Interviewer: What surface does this binder cover?

Designer: A largely hydrophobic patch of helices and loops on a response regulator receiver domain-containing protein from Sphingobacteriaceae. Every structure and outcome here is computed, not measured.

Interviewer: The target sequence is MKYPFIVIDDSPIDCLIVKKVIGFSGKSSDVKVFNDASQALRYIEDKGEENLPPLSFITLDIMMPVMNGFEFLDKFIELPQSIKDRYKIVIISLSNNEHTTKKLMKYQVIEAIVEKPITMDKFTTVIEKYS

The helical, 93-residue minibinder starts as SAEAEEEARVEGQYLHLARQLAKLLSDRFLRAAYRRAREKGFPPREIELIRGFLEDLRRDPRGPERALRAFARRARLSEYQGWRSIMSFFENV

Modelled complex:
């Protein structure tokens, strides 16, 4: 089964890396990249639910300028349930300290938290139950 | 000069890519990269040159500059053009 992916990271190099890991896994039907979390959110809102497959994935870097990953999450959870149910969010973090992890655990929409770098093995572990 | 500053900035970006790639190199990743390149019609010589770079980088992950210099020499490119070639490969594979 192949799924659409949305990659959200302000670093173009990190986006390229994640896109290649996802693409080389053979698990993606499409990989859309955003360097700006607000643009990613607008894309999700505009797409709505009508053209969404049953499941899509979002990889989200927490530490971004302007709209960081927590701000993205806060706005994402305000979306209609019919849209939110179509996504699984994978957090990509440079470092997972206790403060950050506790804050992230408040969000029920998070499927996994992965420390950078996201390797093929880490990615496969996250998505293998959806094969 | 403005050209020298731009080349240094671009070099920094490519070193960052090389350092991140070094953390990702596994047999699974490499096989997938080469398979995708063949499927997309990359010239066999380019694939072989990239393979040499990635294998050098996997062998010595703390020396991306050395791996680049070897790639550039084998490809008969300047170091700057070598960086651009490696980046272009990964952008398009």
């Amino acid at each position: 089964m192949k799924y659409p992916f949305i990659v959200i990271d302000d670093s173009p190099i990190d986006c390229l890396i994640v896109k290649k890991v996802i693409g080389f896994s053979g698990k993606s039907s499409d990989v859309k990249v955003f360097n700006d979390a607000s643009q990613a959110l607008r894309y999700i809102e505009d797409k709505g639910e009508e053209n969404l497959p049953p499941l899509s994935f979002i990889t989200l870097d927490i530490m971004m300028p302007v709209m960081n990953g927590f701000e993205f999450l806060d706005k994402f959870i305000e979306l209609p349930q019919s849209i939110k149910d179509r996504y699984k969010i994978v957090i990509i973090s440079l470092s997972n300290n206790e403060h950050t992890t506790k804050k992230l655990m408040k969000y029920q929409v998070i499927e996994a938290i992965v420390e950078k770098p996201i390797t093929m093995d880490k990615f496969t572990t996250v998505i293998e139950k959806y094969s | 000069s403005a050209e020298a500053e731009e080349e240094a900035r671009v070099e920094g970006q490519y070193l960052h890519l090389a350092r991140q790639l070094a953390k990702l190199l596994s047999d699974r990743f490499l096989r997938a990269a080469y398979r995708r390149a063949r499927e997309k019609g990359f010239p066999p010589r380019e694939i072989e040159l990239i393979r040499g770079f990635l294998e050098d980088l996997r062998r010595d992950p703390r020396g991306p500059e050395r791996a680049l210099r070897a790639f550039a020499r084998r490809a008969r490119l300047s170091e700057y053009q070598g960086w651009r070639s490696i980046m272009s490969f990964f952008e398009n594979v």

What does Gln13Ala do to the binder?

Designer: Gln13 only grazes target Ile13. In silico, the variant is about level with the parent, meaning the best design so far, which stays. Alanine grazes Ile13 too, so little seems to be lost.

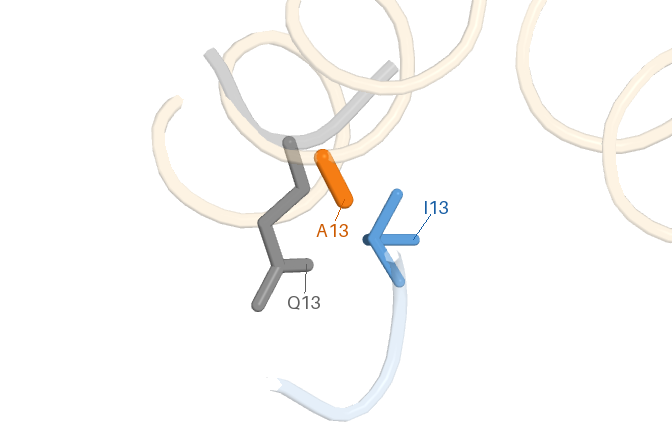
Gln13Ala beside target Ile13, with the old side chain gray, the new one orange and target residues blue. In every panel, a dashed line is a polar contact in that particular model; a bond that most other predictions lack is treated as absent in the text.

Interviewer: And Ala32Tyr?

Designer: Ala32 rests against target Phe24. This variant underperforms in silico. Tyrosine reaches target Met120 as well, but binder Leu24 loses target Ile17 and binder Val93 loses Phe24. The ring may nudge the binder out of place.

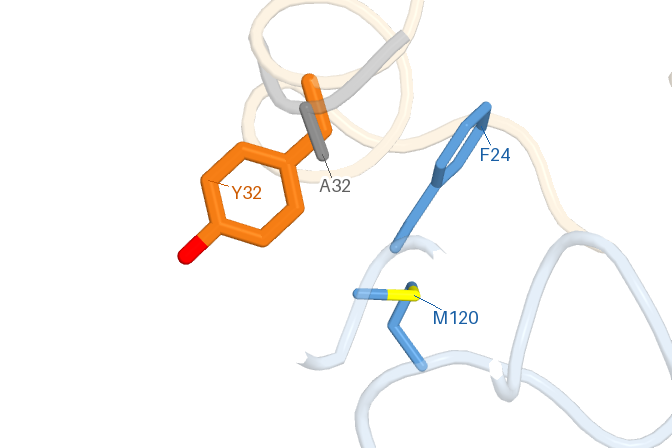
Ala32Tyr with target Phe24 and Met120.

Interviewer: What about Gln20Ser?

Designer: Gln20 lies against target Ile17. The variant outperforms in silico and becomes the parent. Serine just brushes target Ile17 and Pro117, while binder Asp27 gains a hydrogen bond to the target's Met120 backbone. Some hydrophobic contacts go, but a smaller side chain may let the helices settle better.

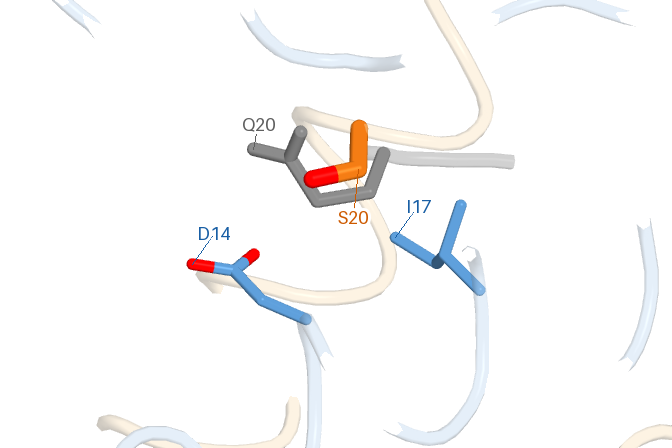
Gln20Ser with target Asp14 and Ile17.

Interviewer: Phe90Glu, in helix 5?

Designer: Phe90 lightly touches target Leu16 and Lys20. In silico the variant underperforms badly, and its placement is uncertain. The ring may support the binder's own fold in a way a charged side chain cannot.

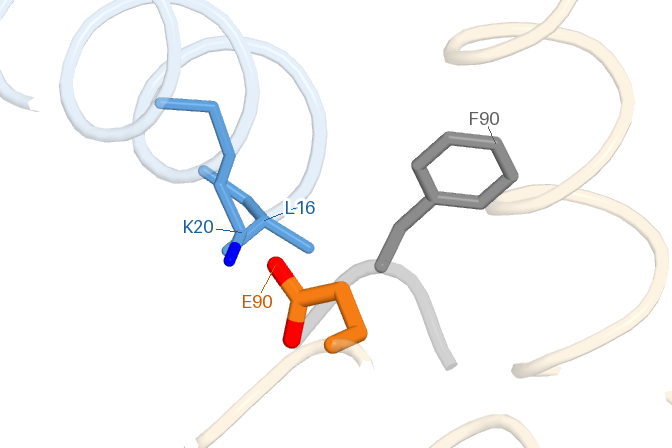
Phe90Glu with target Leu16 and Lys20.

Interviewer: How do Ser20Asn, Met87Val and Glu91Leu fare together?

Designer: Ser20 skims target Ile17 and Pro117, Met87 meets target Ile13, and Glu91 contacts target Leu16, with a backbone hydrogen bond to target Lys20. The combination greatly underperforms in silico. No reliable binding arrangement emerges, and no single substitution can be blamed.

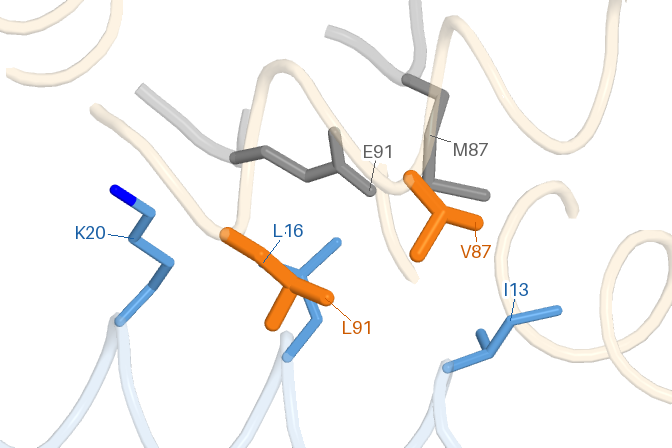
Glu91Leu and Met87Val with target Ile13, Leu16 and Lys20.

Interviewer: And Leu17Gly, Ala33Arg and Arg36Asp?

Designer: Leu17 touches target Ile13, while Ala33 and Arg36 flank target Phe24. This variant underperforms by a wide margin in silico, with no dependable docking. Glycine may loosen helix 1, and the new charges may suit Phe24 poorly, but these effects cannot be separated.

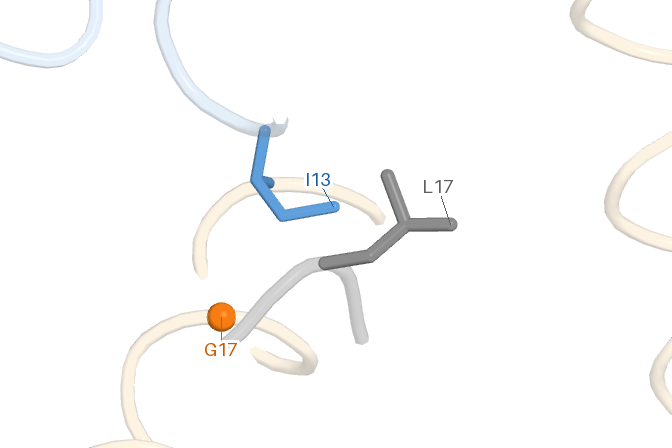
Leu17Gly near target Ile13, with the variant laid onto the parent's pose.

Interviewer: What of Lys23Phe, Asp27Tyr and Arg28Asn?

Designer: Lys23 meets target Pro117, and Asp27 meets target Thr119 and Met120. Arg28 lies along Met120 and forms a salt bridge with target Asp121. In silico, the trio underperforms severely. Phenylalanine keeps the Pro117 contact, but the other replacements hold nothing steadily. The lost salt bridge plausibly contributes.

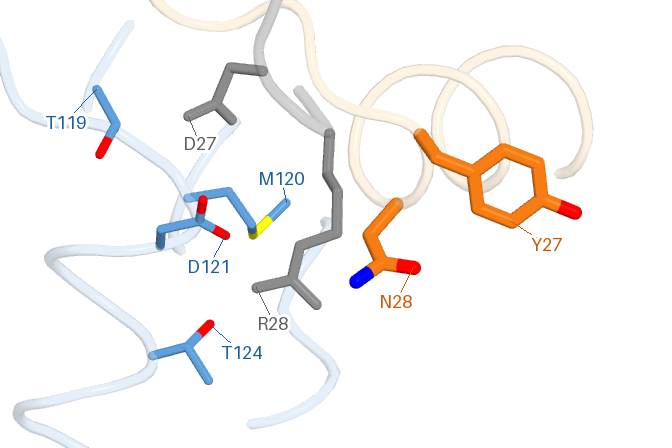
Arg28Asn and Asp27Tyr with target Thr119, Met120, Asp121 and Thr124.

Interviewer: What happens with Ser20Phe?

Designer: Ser20 has only glancing contact with target Ile17 and Pro117. The variant underperforms in silico. Phenylalanine presses against target Asp14, Ile17, Lys116 and Pro117, but binder Asp27 loses its hydrogen bond and binder Val93 leaves target Phe24. Added bulk here may cost fit elsewhere.

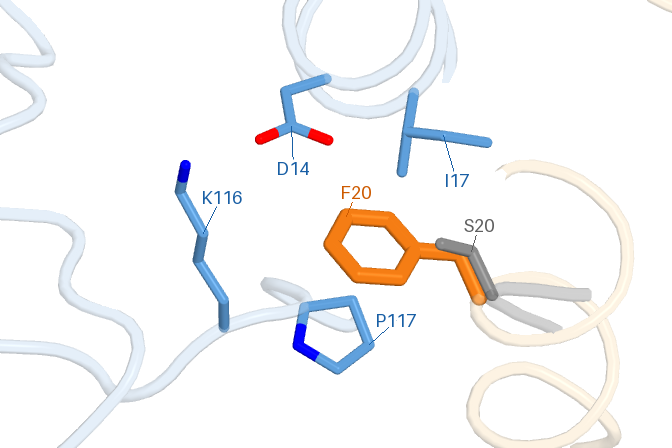
Ser20Phe with target Asp14, Ile17, Lys116 and Pro117.

Interviewer: And Gln13Arg?

Designer: In this parent, Gln13 rests on target Ile13. The result is roughly a tie in silico, so the parent stays. Arginine keeps that contact. Taken with alanine, this suggests a tolerant position.

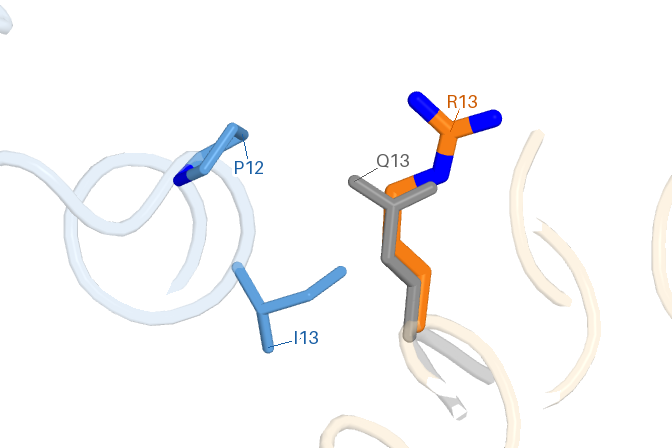
Gln13Arg with target Pro12 and Ile13.

Interviewer: Arg36Pro?

Designer: Arg36, in helix 2, leans on target Phe24. The variant underperforms sharply in silico. Proline still touches Phe24, so the contacts don't explain it. Lacking a backbone amide hydrogen, proline probably disrupts the helix.

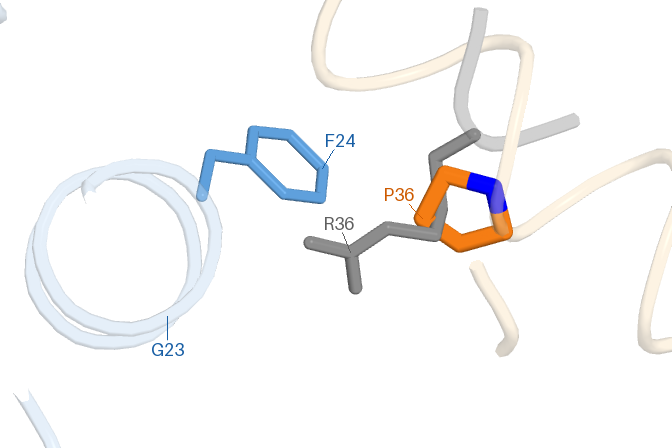
Arg36Pro with target Gly23 and Phe24.

Interviewer: How about Asp27Glu?

Designer: Asp27 touches target Thr119 and hydrogen-bonds to the Met120 backbone, but sits near the target's negatively charged Asp121. In silico this variant outperforms the parent and replaces it. Glutamate makes no lasting target contact, while binder Phe29 regains target Met120. Relief of charge repulsion may outweigh the lost bond.

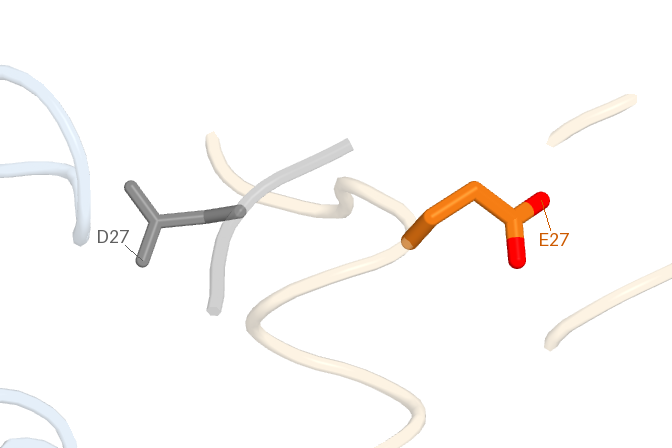
Asp27Glu, with the old binder laid onto the new pose and no target residue close enough to draw.

Interviewer: And Ser20Gln?

Designer: Ser20 now sits against target Ile17. Restoring glutamine makes the design underperform heavily in silico. It touches Ile17 too, so contacts say little, but the result fits a preference for a small residue here.

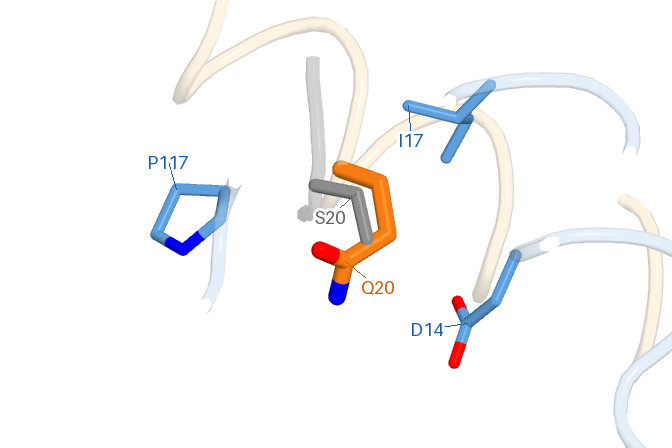
Ser20Gln with target Asp14, Ile17 and Pro117.

Interviewer: What about Leu17Met, Phe29Tyr and Arg36Gln?

Designer: Leu17 covers target Ile13 and Ile17, and Phe29 nestles among target Val21, Phe24 and Met120. Arg36 touches Phe24 and hydrogen-bonds to the target's Gly23 backbone. The set strongly underperforms in silico, leaving the binder's position unresolved. Burying tyrosine's hydroxyl could be costly, though nothing isolates that effect.

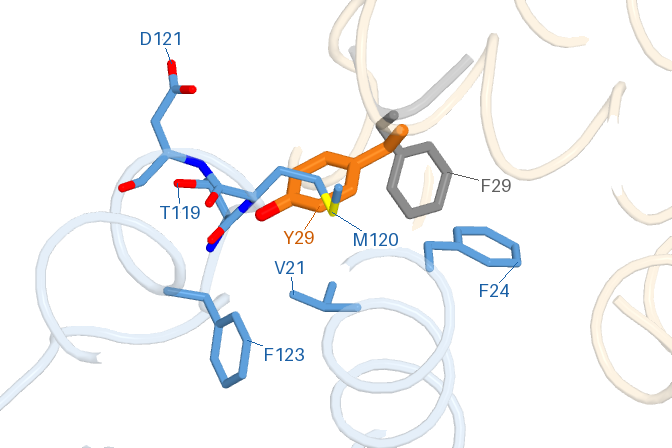
Phe29Tyr, laid onto the parent's pose, with target Val21, Phe24, Met120 and their neighbours.

Interviewer: His16Arg, Leu24Phe and Glu91Leu?

Designer: His16 touches target Ile13 and hydrogen-bonds to target Asp14. Leu24 meets target Pro117, and Glu91 meets target Leu16. In silico, the variant underperforms by a long way. It has no trustworthy placement, so crowding by the larger residues is only a guess.

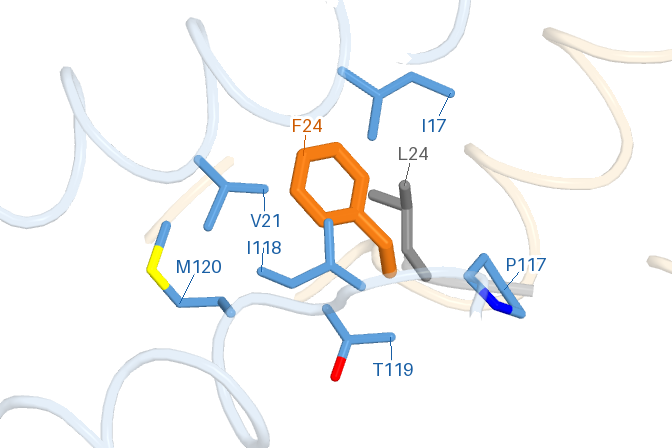
Leu24Phe with target Ile17, Val21 and Pro117 through Met120.

Interviewer: And His16Arg alone?

Designer: That replaces just the histidine on target Ile13 and Asp14, and the variant greatly underperforms in silico. Arginine scarcely reaches Ile13 and loses the Asp14 hydrogen bond. Histidine's geometry seems to matter more than an opposite charge, and this substitution could account for much of the preceding result.

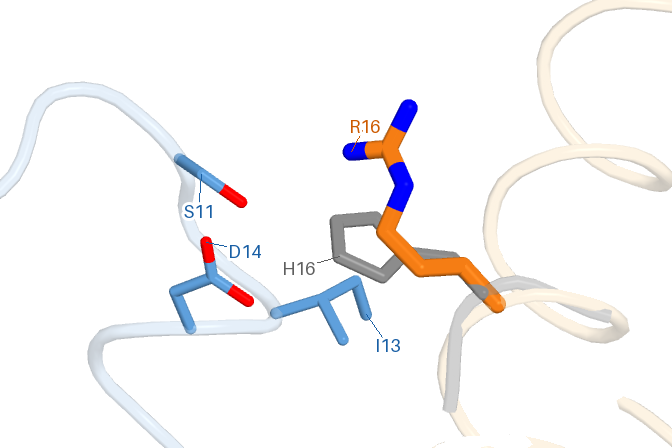
His16Arg with target Ser11, Ile13 and Asp14.

Interviewer: What do Glu27Asp, Arg36His and Leu68Gly do?

Designer: Arg36 contacts target Gly23 and Phe24, while neither Glu27 nor Leu68, in helix 4, steadily touches the target. The variant outperforms in silico and becomes the parent. Histidine stays on Phe24 without the Gly23 bond, and Asp27 and Gly68 make no persistent target contact. Ring packing may help, and aspartate no longer appears close to target Asp121, but the contacts don't settle which substitution deserves credit.

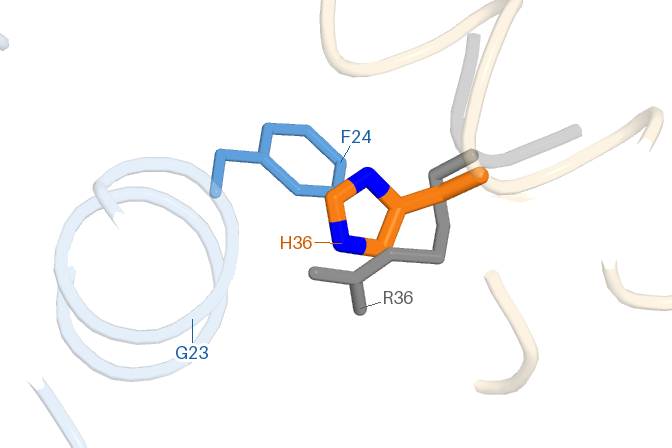
Arg36His with target Gly23 and Phe24.

Interviewer: Which design is best overall?

Designer: That one. It far outperforms the start in silico, with a confidently predicted interface. It carries Gln20Ser, Arg36His and Leu68Gly, with position 27 back at aspartate: SAEAEEEARVEGQYLHLARSLAKLLSDRFLRAAYRHAREKGFPPREIELIRGFLEDLRRDPRGPERAGRAFARRARLSEYQGWRSIMSFFENV

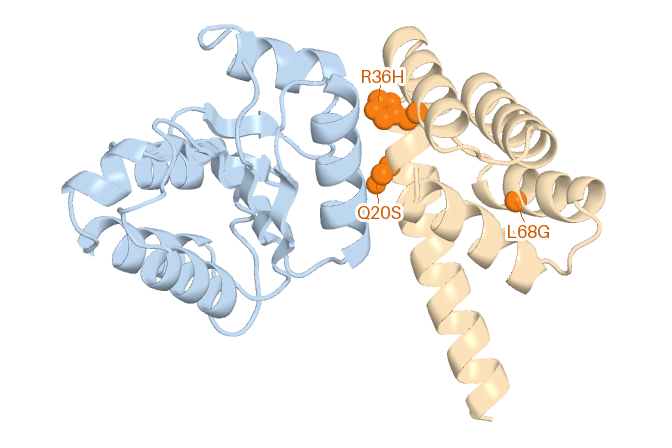
The whole final complex, with the target pale blue, the binder pale orange and side chains that differ from the start as orange spheres.

Interviewer: So what does this target want from a binder?

Designer: The predictions favor close hydrophobic packing with well-placed polar partners. On binder helix 1, that means His16 bonding to target Asp14, Leu17 covering target Ile13 and Ile17, a small serine at 20, and Lys23 and Leu24 against target Pro117. On helix 2, Arg28 pairs with target Asp121, while Phe29, Ala32, Ala33 and His36 surround target Phe24. Several of these preferences rest only on modelled contacts and combined substitutions.

Binder position 13 appears forgiving. The predictions argue against bulk at 20 or 32, arginine at 16, proline at 36 and glutamate in place of Phe90, and probably against an acidic side chain held close to target Asp121.